# A minibinder against a tRNA-binding protein

The target was a tRNA-binding protein from an Acidimicrobiaceae bacterium.

Target sequence: MSPTGKFHRIDPEGLPYHPESLQRKPDVGLSELLALDVRVGRVVSVEDNDGARDPAYAISVDFGPAIGLLVTSAKVRNYGVDQLLGRLVVGVINLGSRKIASVLSEFLILGALMPDGTVKLLGFDDAEVVPGMSIG

Starting binder: SRFSPERVERTIERIRALAPEMSPAVRRRFRLMVKALRPESAEGSLRHFVRILSEDLGRDVSALLQ

Here is the predicted structure of the unmutated complex.
């Protein structure tokens, strides 16, 4: 089974993402982190993913000239479309792809997993951050 | 992008001719690419989609990028 088919889900109640309840993961080597291709992208399109089991958007993100446009199904309905369009986001782009409803999920969008089941997306304060930049 | 606007448009039309063969998910993915395509990343976007399409069709269609 592909590792990319296992996106985290947050149950509506009794969520495990209280910081004081999360156990530290075992140590890994730096090479495990560096194998992930983590990039800045800009949201350029947001659509409903009506066929998804949980409420989700189909989000198209421009990851710059070398990578181009990637699409994912993301459970970020806690954001309005206007809050997402044009936003810089962080994505892991080398986990492979999988189909979620009618959408190929080609990257994993990153954010803080909140105890109430929502996701708070990463962002940037600086205008010099551009699509395609690497996260390290 | 290194592709001219004319080459981008020609490549899109070559891909569109294969739409009847696309799975529904890949056909939607094509539409999403066309909708959101930006000139500065068009070549990367087209190369990535052609890989998706090749997998969907079970044959290498990278010649569409020529």
């Amino acid at each position: 089974m592909s590792p990319t088919g296992k996106f985290h889900r947050i149950d509506p109640e009794g969520l495990p993402y209280h910081p004081e309840s999360l156990q530290r993961k075992p140590d890994v080597g730096l090479s495990e982190l560096l194998a992930l291709d983590v990039r800045v992208g800009r949201v350029v399109s947001v659509e409903d993913n009506d066929g998804a089991r949980d409420p989700a958007y189909a989000i198209s993100v421009d990851f710059g000239p070398a990578i181009g446009l990637l699409v994912t199904s993301a459970k970020v309905r806690n954001y309005g479309v206007d809050q997402l369009l044009g936003r810089l986001v962080v994505g892991v782009i080398n986990l492979g792809s999988r189909k979620i409803a009618s959408v190929l999920s080609e990257f994993l969008i990153l954010g803080a997993l909140m105890p109430d089941g929502t996701v708070k997306l990463l962002g940037f304060d600086d205008a010099e951050v551009v699509p395609g930049m690497s996260i390290g | 992008s290194r592709f001219s606007p004319e080459r981008v448009e020609r490549t899109i039309e070559r891909i569109r001719a294969l739409a009847p063969e696309m799975s529904p998910a890949v056909r939607r993915r094509f539409r999403l690419m066309v909708k959101a395509l930006r000139p500065e990343s068009a070549e990367g976007s087209l190369r990535h989609f052609v890989r998706i399409l090749s997998e969907d069709l079970g044959r290498d269609v990278s010649a569409l990028l020529q």

All complexes described here were modeled, and every binding outcome is a prediction drawn from those models rather than a measurement.

## The face of helix 2

The first round changed binder arginine 29 to isoleucine, and the variant was predicted to perform far worse than the parent sequence. From helix 2, Arg29 had hydrogen-bonded to the backbone of target Leu69, packed against Val71 and Glu106, and formed a salt bridge with that glutamate. Isoleucine can supply neither polar interaction, which may explain why no reliable binding arrangement emerged.

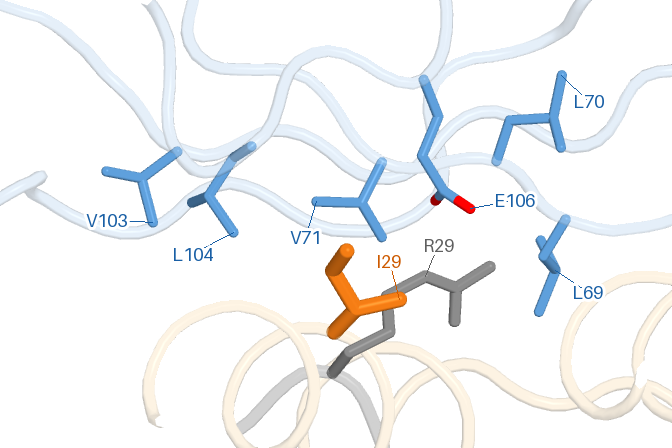
Arginine 29 to isoleucine near target Leu69, Val71 and Glu106, with the old side chain gray, the new one orange and target residues blue. The close-ups each come from a single predicted structure, whose polar contacts are dashed; only those that persist from model to model count as bonds in the text.

Changing alanine 36 to tyrosine weakened the predicted interaction. Ala36, farther along helix 2, had rested against target Val44 and Leu69. The tyrosine touched Val44 and the target's Ser45 but left Leu69. Despite new contacts with target Gly64 and Pro65, binder Arg28 lost its bonds to Glu47 and the Asp48 backbone, suggesting that the ring had shifted the helix.

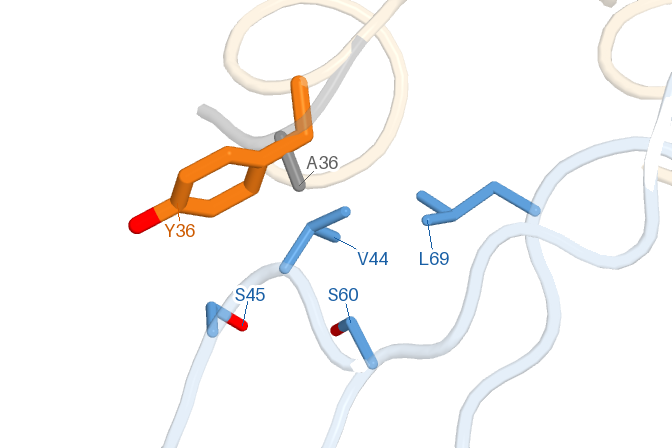
Alanine 36 to tyrosine, with target Val44, Ser45 and Leu69.

The binder bearing alanine 36 to valine also underperformed the parent sequence in the prediction. Valine kept the packing against target Val44 and Leu69, but binder Arg28 and Arg38 no longer packed against Ser102 and Asp62, respectively. Even a modest increase in bulk seemed to disturb the fit.

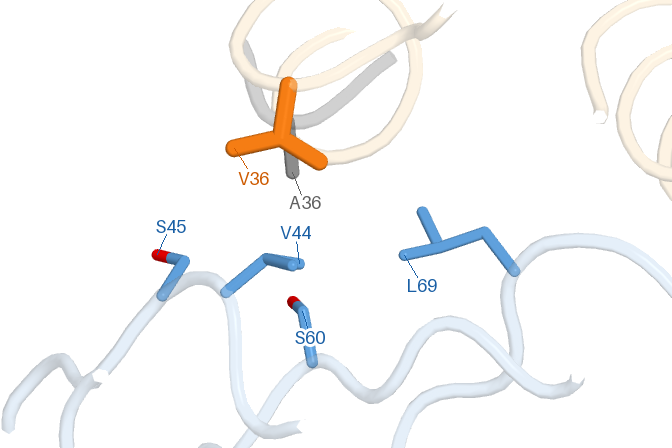
Alanine 36 to valine, with target Val44 and Leu69.

For predicted binding, alanine 36 to phenylalanine was detrimental. The ring reached target Val44, Ser45 and Leu69, yet binder Arg28 again lost its bonds to Glu47 and Asp48. All three replacements were larger than alanine, so the likeliest reading was that the helix lay too close to the target here to admit more. Ala36 was retained.

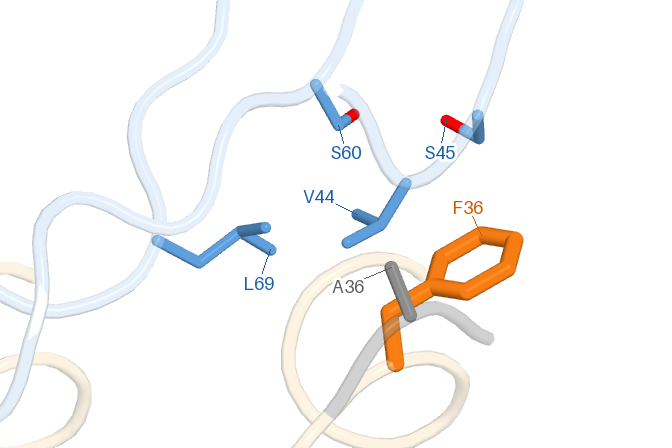
Alanine 36 to phenylalanine, with target Val44, Ser45 and Leu69.

## Beside the backbone of target Leu69

When binder serine 45 was changed to tryptophan, a great deal of predicted affinity was lost. This serine, in helix 3, had hydrogen-bonded to the backbone of target Leu69. The variant could not be placed on the target with confidence, plausibly because an indole ring would not fit where a small hydroxyl group had approached the main chain.

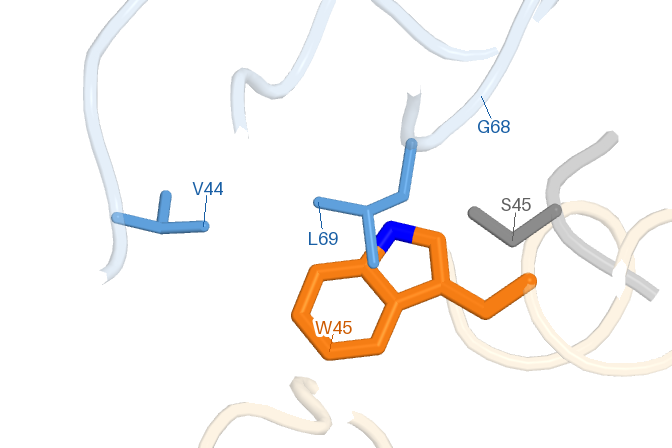
Binder serine 45 to tryptophan, with target Val44, Gly68 and Leu69.

Serine 45 to threonine was expected to leave the binder holding the target about as tightly as before. Threonine preserved the hydroxyl and its hydrogen bond, and also packed against target Leu69, while binder Ala36 lost touch with Val44. The extra methyl group brought no clear benefit, and serine stayed.

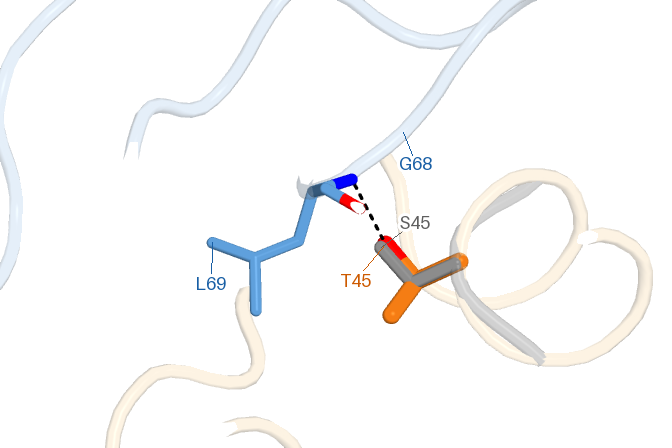
Binder serine 45 to threonine, with target Gly68 and Leu69.

The arginine 29 to threonine variant performed far worse than the parent sequence in the model. Thr29 still touched target Val71, but the bond to the Leu69 backbone and the salt bridge to Glu106 were gone. With both a nonpolar and a short polar replacement faring badly, the position appeared to need arginine's reach and charge.

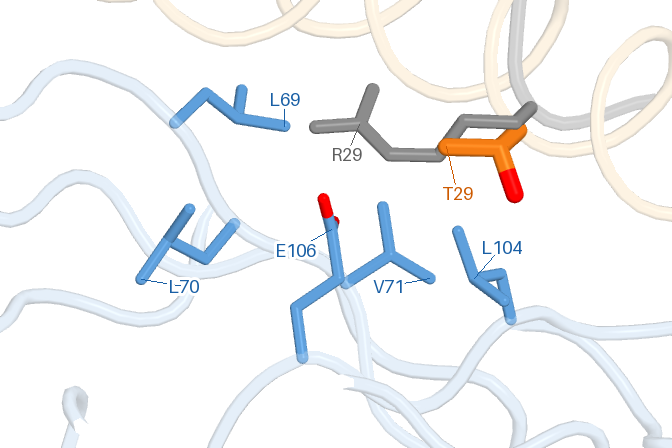
Arginine 29 to threonine, with target Leu69, Val71 and Glu106.

## The loop between helices 2 and 3

Leucine 37 to isoleucine strengthened the predicted interaction and was carried forward into the parent sequence. Neither side chain at this loop position made a lasting contact with the target. The neighboring Arg38 gained packing against target Val44 and gave up its salt bridge with Asp62. Isoleucine's branching near the backbone may have altered the loop's shape, but the contacts alone did not explain the gain.

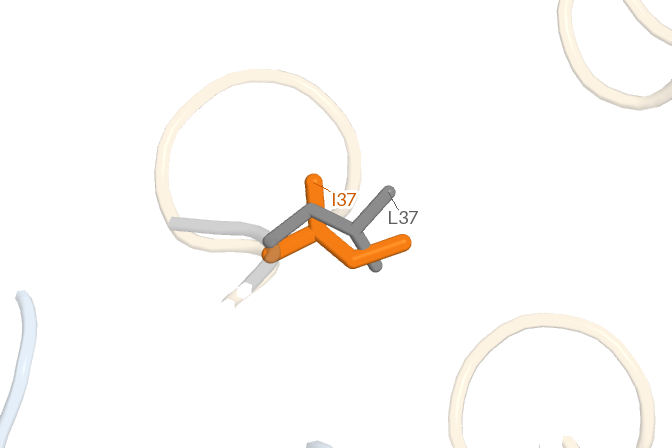
Leucine 37 to isoleucine, with no target residue near enough to be drawn.

The binder bearing arginine 38 to proline was predicted to perform like the parent sequence. Proline traded the arginine's contact with target Val44 for packing on Asp62 and Leu69. Binder Ser41 gained a hydrogen bond to the Gly64 backbone, while Met33 and Ala36 came away from Leu69. A positive charge seemed dispensable here, although proline was not adopted.

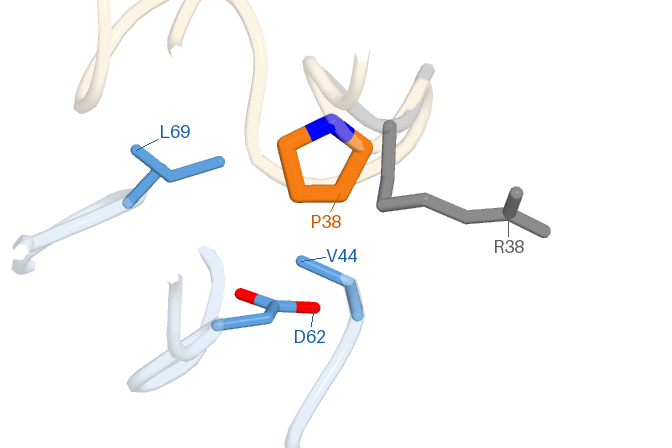
Arginine 38 to proline, with target Val44, Asp62 and Leu69.

## The helices along the target's strands

Binder serine 45 to asparagine was detrimental to predicted binding. Asn45 still hydrogen-bonded to the backbone of target Leu69, but helix 2 rearranged its contacts. Binder Ser23 and Ala25 made new ones around target Lys99, Ser102 and Val103, whereas Leu32 and Lys35 lost Glu47, and Met33 lost Leu69. Keeping the hydrogen bond was evidently insufficient, and the longer side chain probably changed how the binder sat.

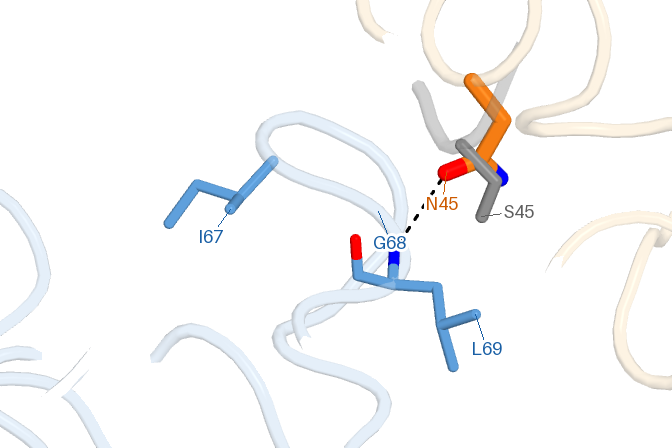
Binder serine 45 to asparagine, with target Ile67, Gly68 and Leu69.

With methionine 33 changed to arginine, predicted affinity fell sharply. Met33, in helix 2, had packed against target Leu69. The arginine did so too, and added a hydrogen bond to the Leu69 backbone and a salt bridge to Glu106. However, binder Arg29 lost its own bond to that backbone, and Arg28 lost its bonds to Glu47 and Ser102. The new arginine apparently competed for partners that Arg29 already served.

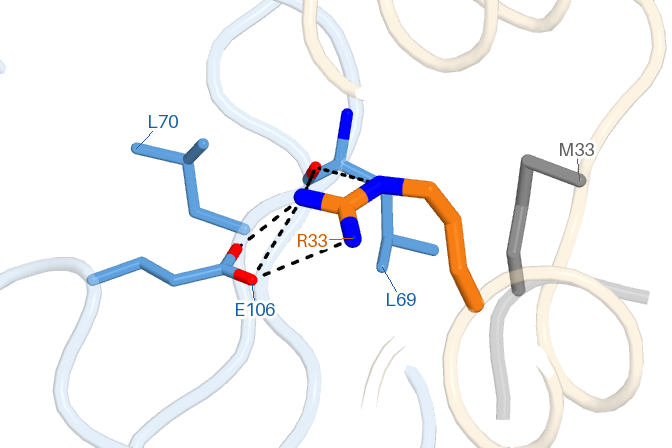
Methionine 33 to arginine, with target Leu69, Leu70 and Glu106.

Arginine 28 to lysine was expected to leave the binder holding the target more tightly, and the substitution joined Ile37 in the parent sequence. Arg28, in helix 2, had bonded to target Glu47, the Asp48 backbone and Ser102, and packed against Val103. Lysine engaged only Ser102, by hydrogen bonding and packing, while binder Ala25 gained contact with Leu104. The slimmer side chain may have let the helix settle better. The result also cautioned against blaming earlier setbacks solely on the lost bonds of Arg28.

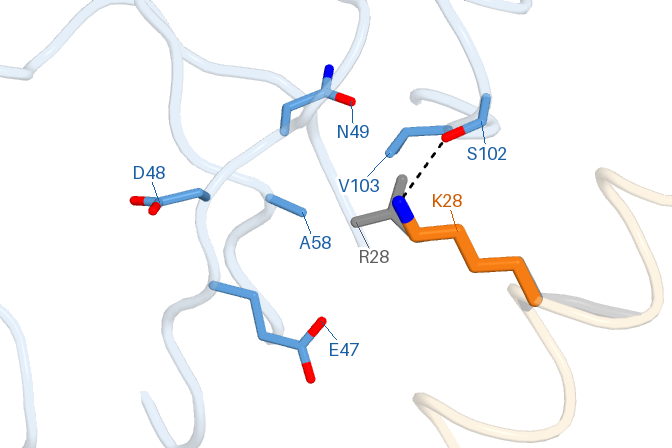
Arginine 28 to lysine, with target Glu47, Asp48, Ser102 and Val103.

The leucine 32 to aspartate variant was predicted to perform far worse than the parent sequence. From the middle of helix 2, Leu32 had packed against target Glu47 and Val71. Aspartate gave up that packing and put a negative charge beside Glu47, and binder Arg31 lost its salt bridge to the same glutamate. Charge repulsion and the loss of hydrophobic contact probably both contributed.

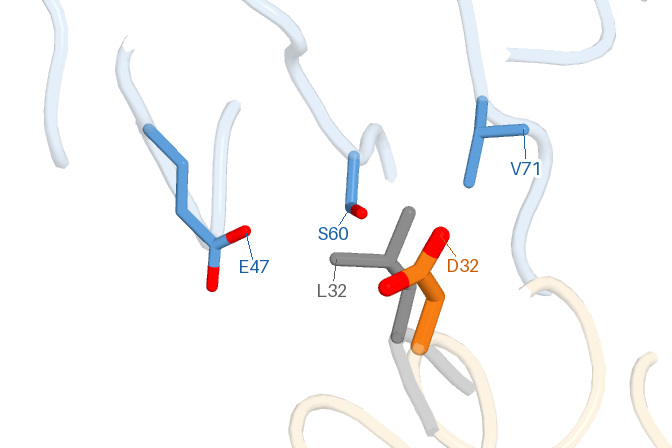
Leucine 32 to aspartate, with target Glu47, Ser60 and Val71.

## Packing across the target's strands and loops

Arginine 38 to leucine left the predicted interaction essentially unchanged and was not kept. In the parent sequence of this round, the arginine packed against target Val44 and Asp62, and leucine did the same. Binder Ser41 exchanged packing on Gly64 for a hydrogen bond to its backbone. As with proline, an uncharged side chain appeared adequate.

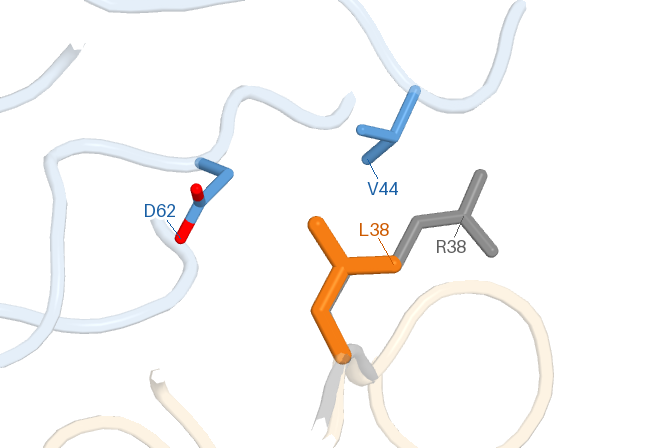
Arginine 38 to leucine, with target Val44 and Asp62.

The binder bearing leucine 32 to phenylalanine performed like the parent sequence in the prediction. The ring maintained contact with target Glu47 and Val71 and extended to Ala58 and Val103. This site seemed to have room for a larger hydrophobic group, but the wider contact brought no clear advantage, and leucine remained.

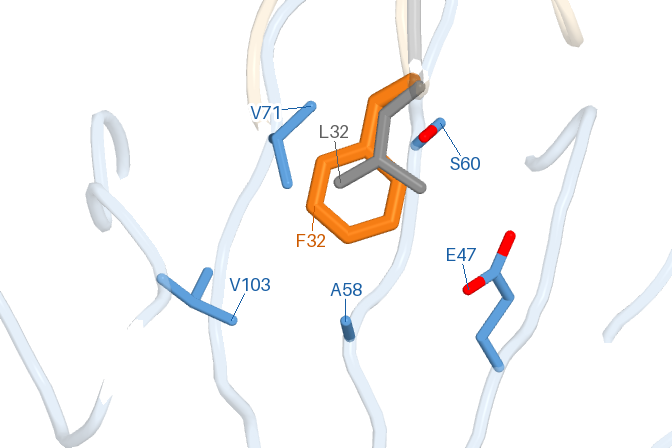
Leucine 32 to phenylalanine, with target Glu47, Ala58, Val71 and Val103.

For predicted binding, binder glycine 44 to alanine was beneficial, and it entered the parent sequence. The glycine, in helix 3, had only grazed the target loop from Pro65 to Gly68, whereas alanine packed against Ile67. Its methyl group probably filled a small gap. Alanine also favors helical structure more than glycine does, which may have steadied this part of the binder.

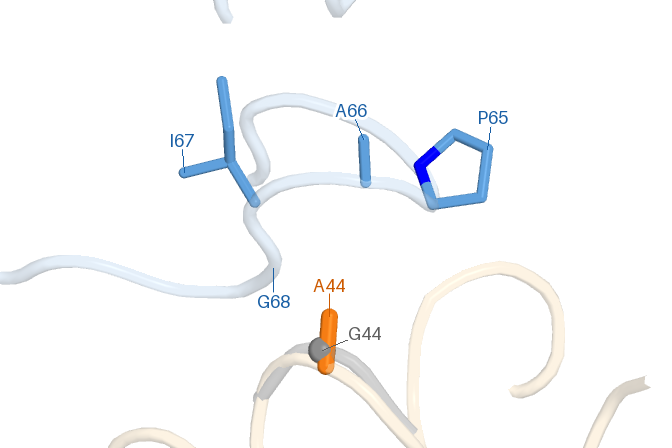
Binder glycine 44 to alanine, with target Pro65, Ala66, Ile67 and Gly68.

Changing arginine 38 to phenylalanine cost predicted affinity, so arginine stayed. Phe38 kept the contact with target Val44 but not with Asp62, and binder Ser41 no longer packed against Gly64. Since proline and leucine had been tolerated, the missing charge was an unlikely cause; the broad, rigid ring more probably fitted this site poorly.

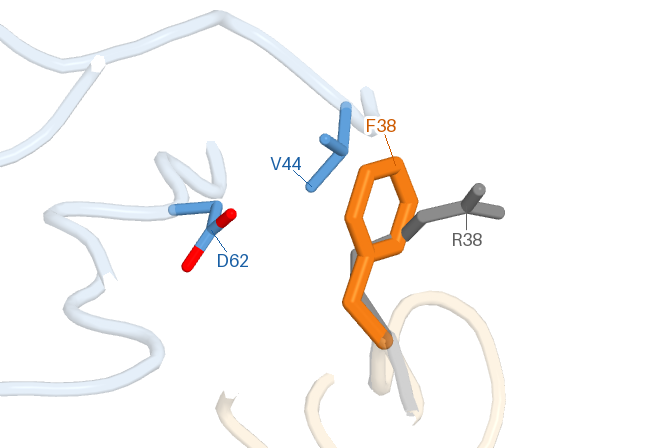
Arginine 38 to phenylalanine, with target Val44 and Asp62.

## What the target asks of a binder

The best design combined arginine 28 to lysine, leucine 37 to isoleucine and glycine 44 to alanine. It was predicted to bind far better than the starting binder, and its interface was modeled with confidence.

Final binder: SRFSPERVERTIERIRALAPEMSPAVRKRFRLMVKAIRPESAEASLRHFVRILSEDLGRDVSALLQ

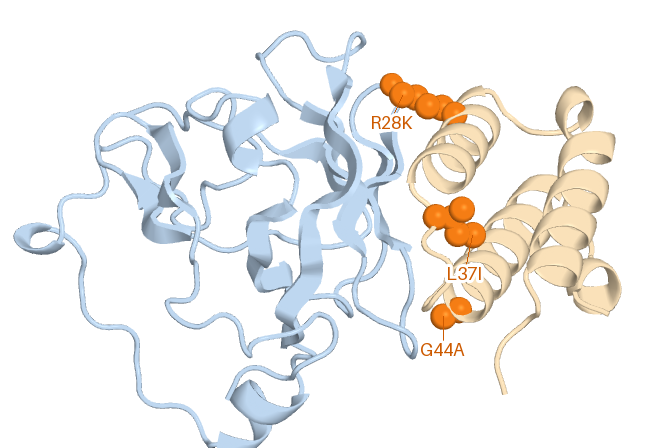
The final complex, with the target pale blue, the binder pale orange and the side chains that differ from the start shown as orange spheres.

The predictions favored an interface carried by helix 2 and supported by helix 3. Binder position 29 called for arginine, reaching both the backbone of target Leu69 and Glu106. Position 32 needed a hydrophobic side chain against Val71, either leucine or phenylalanine, and methionine was preferred to arginine at position 33 beside Leu69. Binder Arg31 and Lys35 paired with target Glu47, though neither was varied. At position 28, lysine directed toward Ser102 was favored over arginine.

Where the binder came close to the target, the models preferred small residues: alanine at 36 against Val44 and Leu69, alanine at 44 against Ile67, and serine or threonine at 45 for the Leu69 backbone. In the loop, isoleucine was favored at 37 without steadily touching the target, and position 38 accepted arginine, proline or leucine.

The features to avoid, by the same predictions, were a short replacement for Arg29, a competing arginine at 33, a negative charge at 32, added bulk at 36, anything larger than threonine at 45 and an aromatic ring at 38. Additional contacts did not by themselves improve predicted binding, particularly when they came at the expense of those the neighboring residues already made.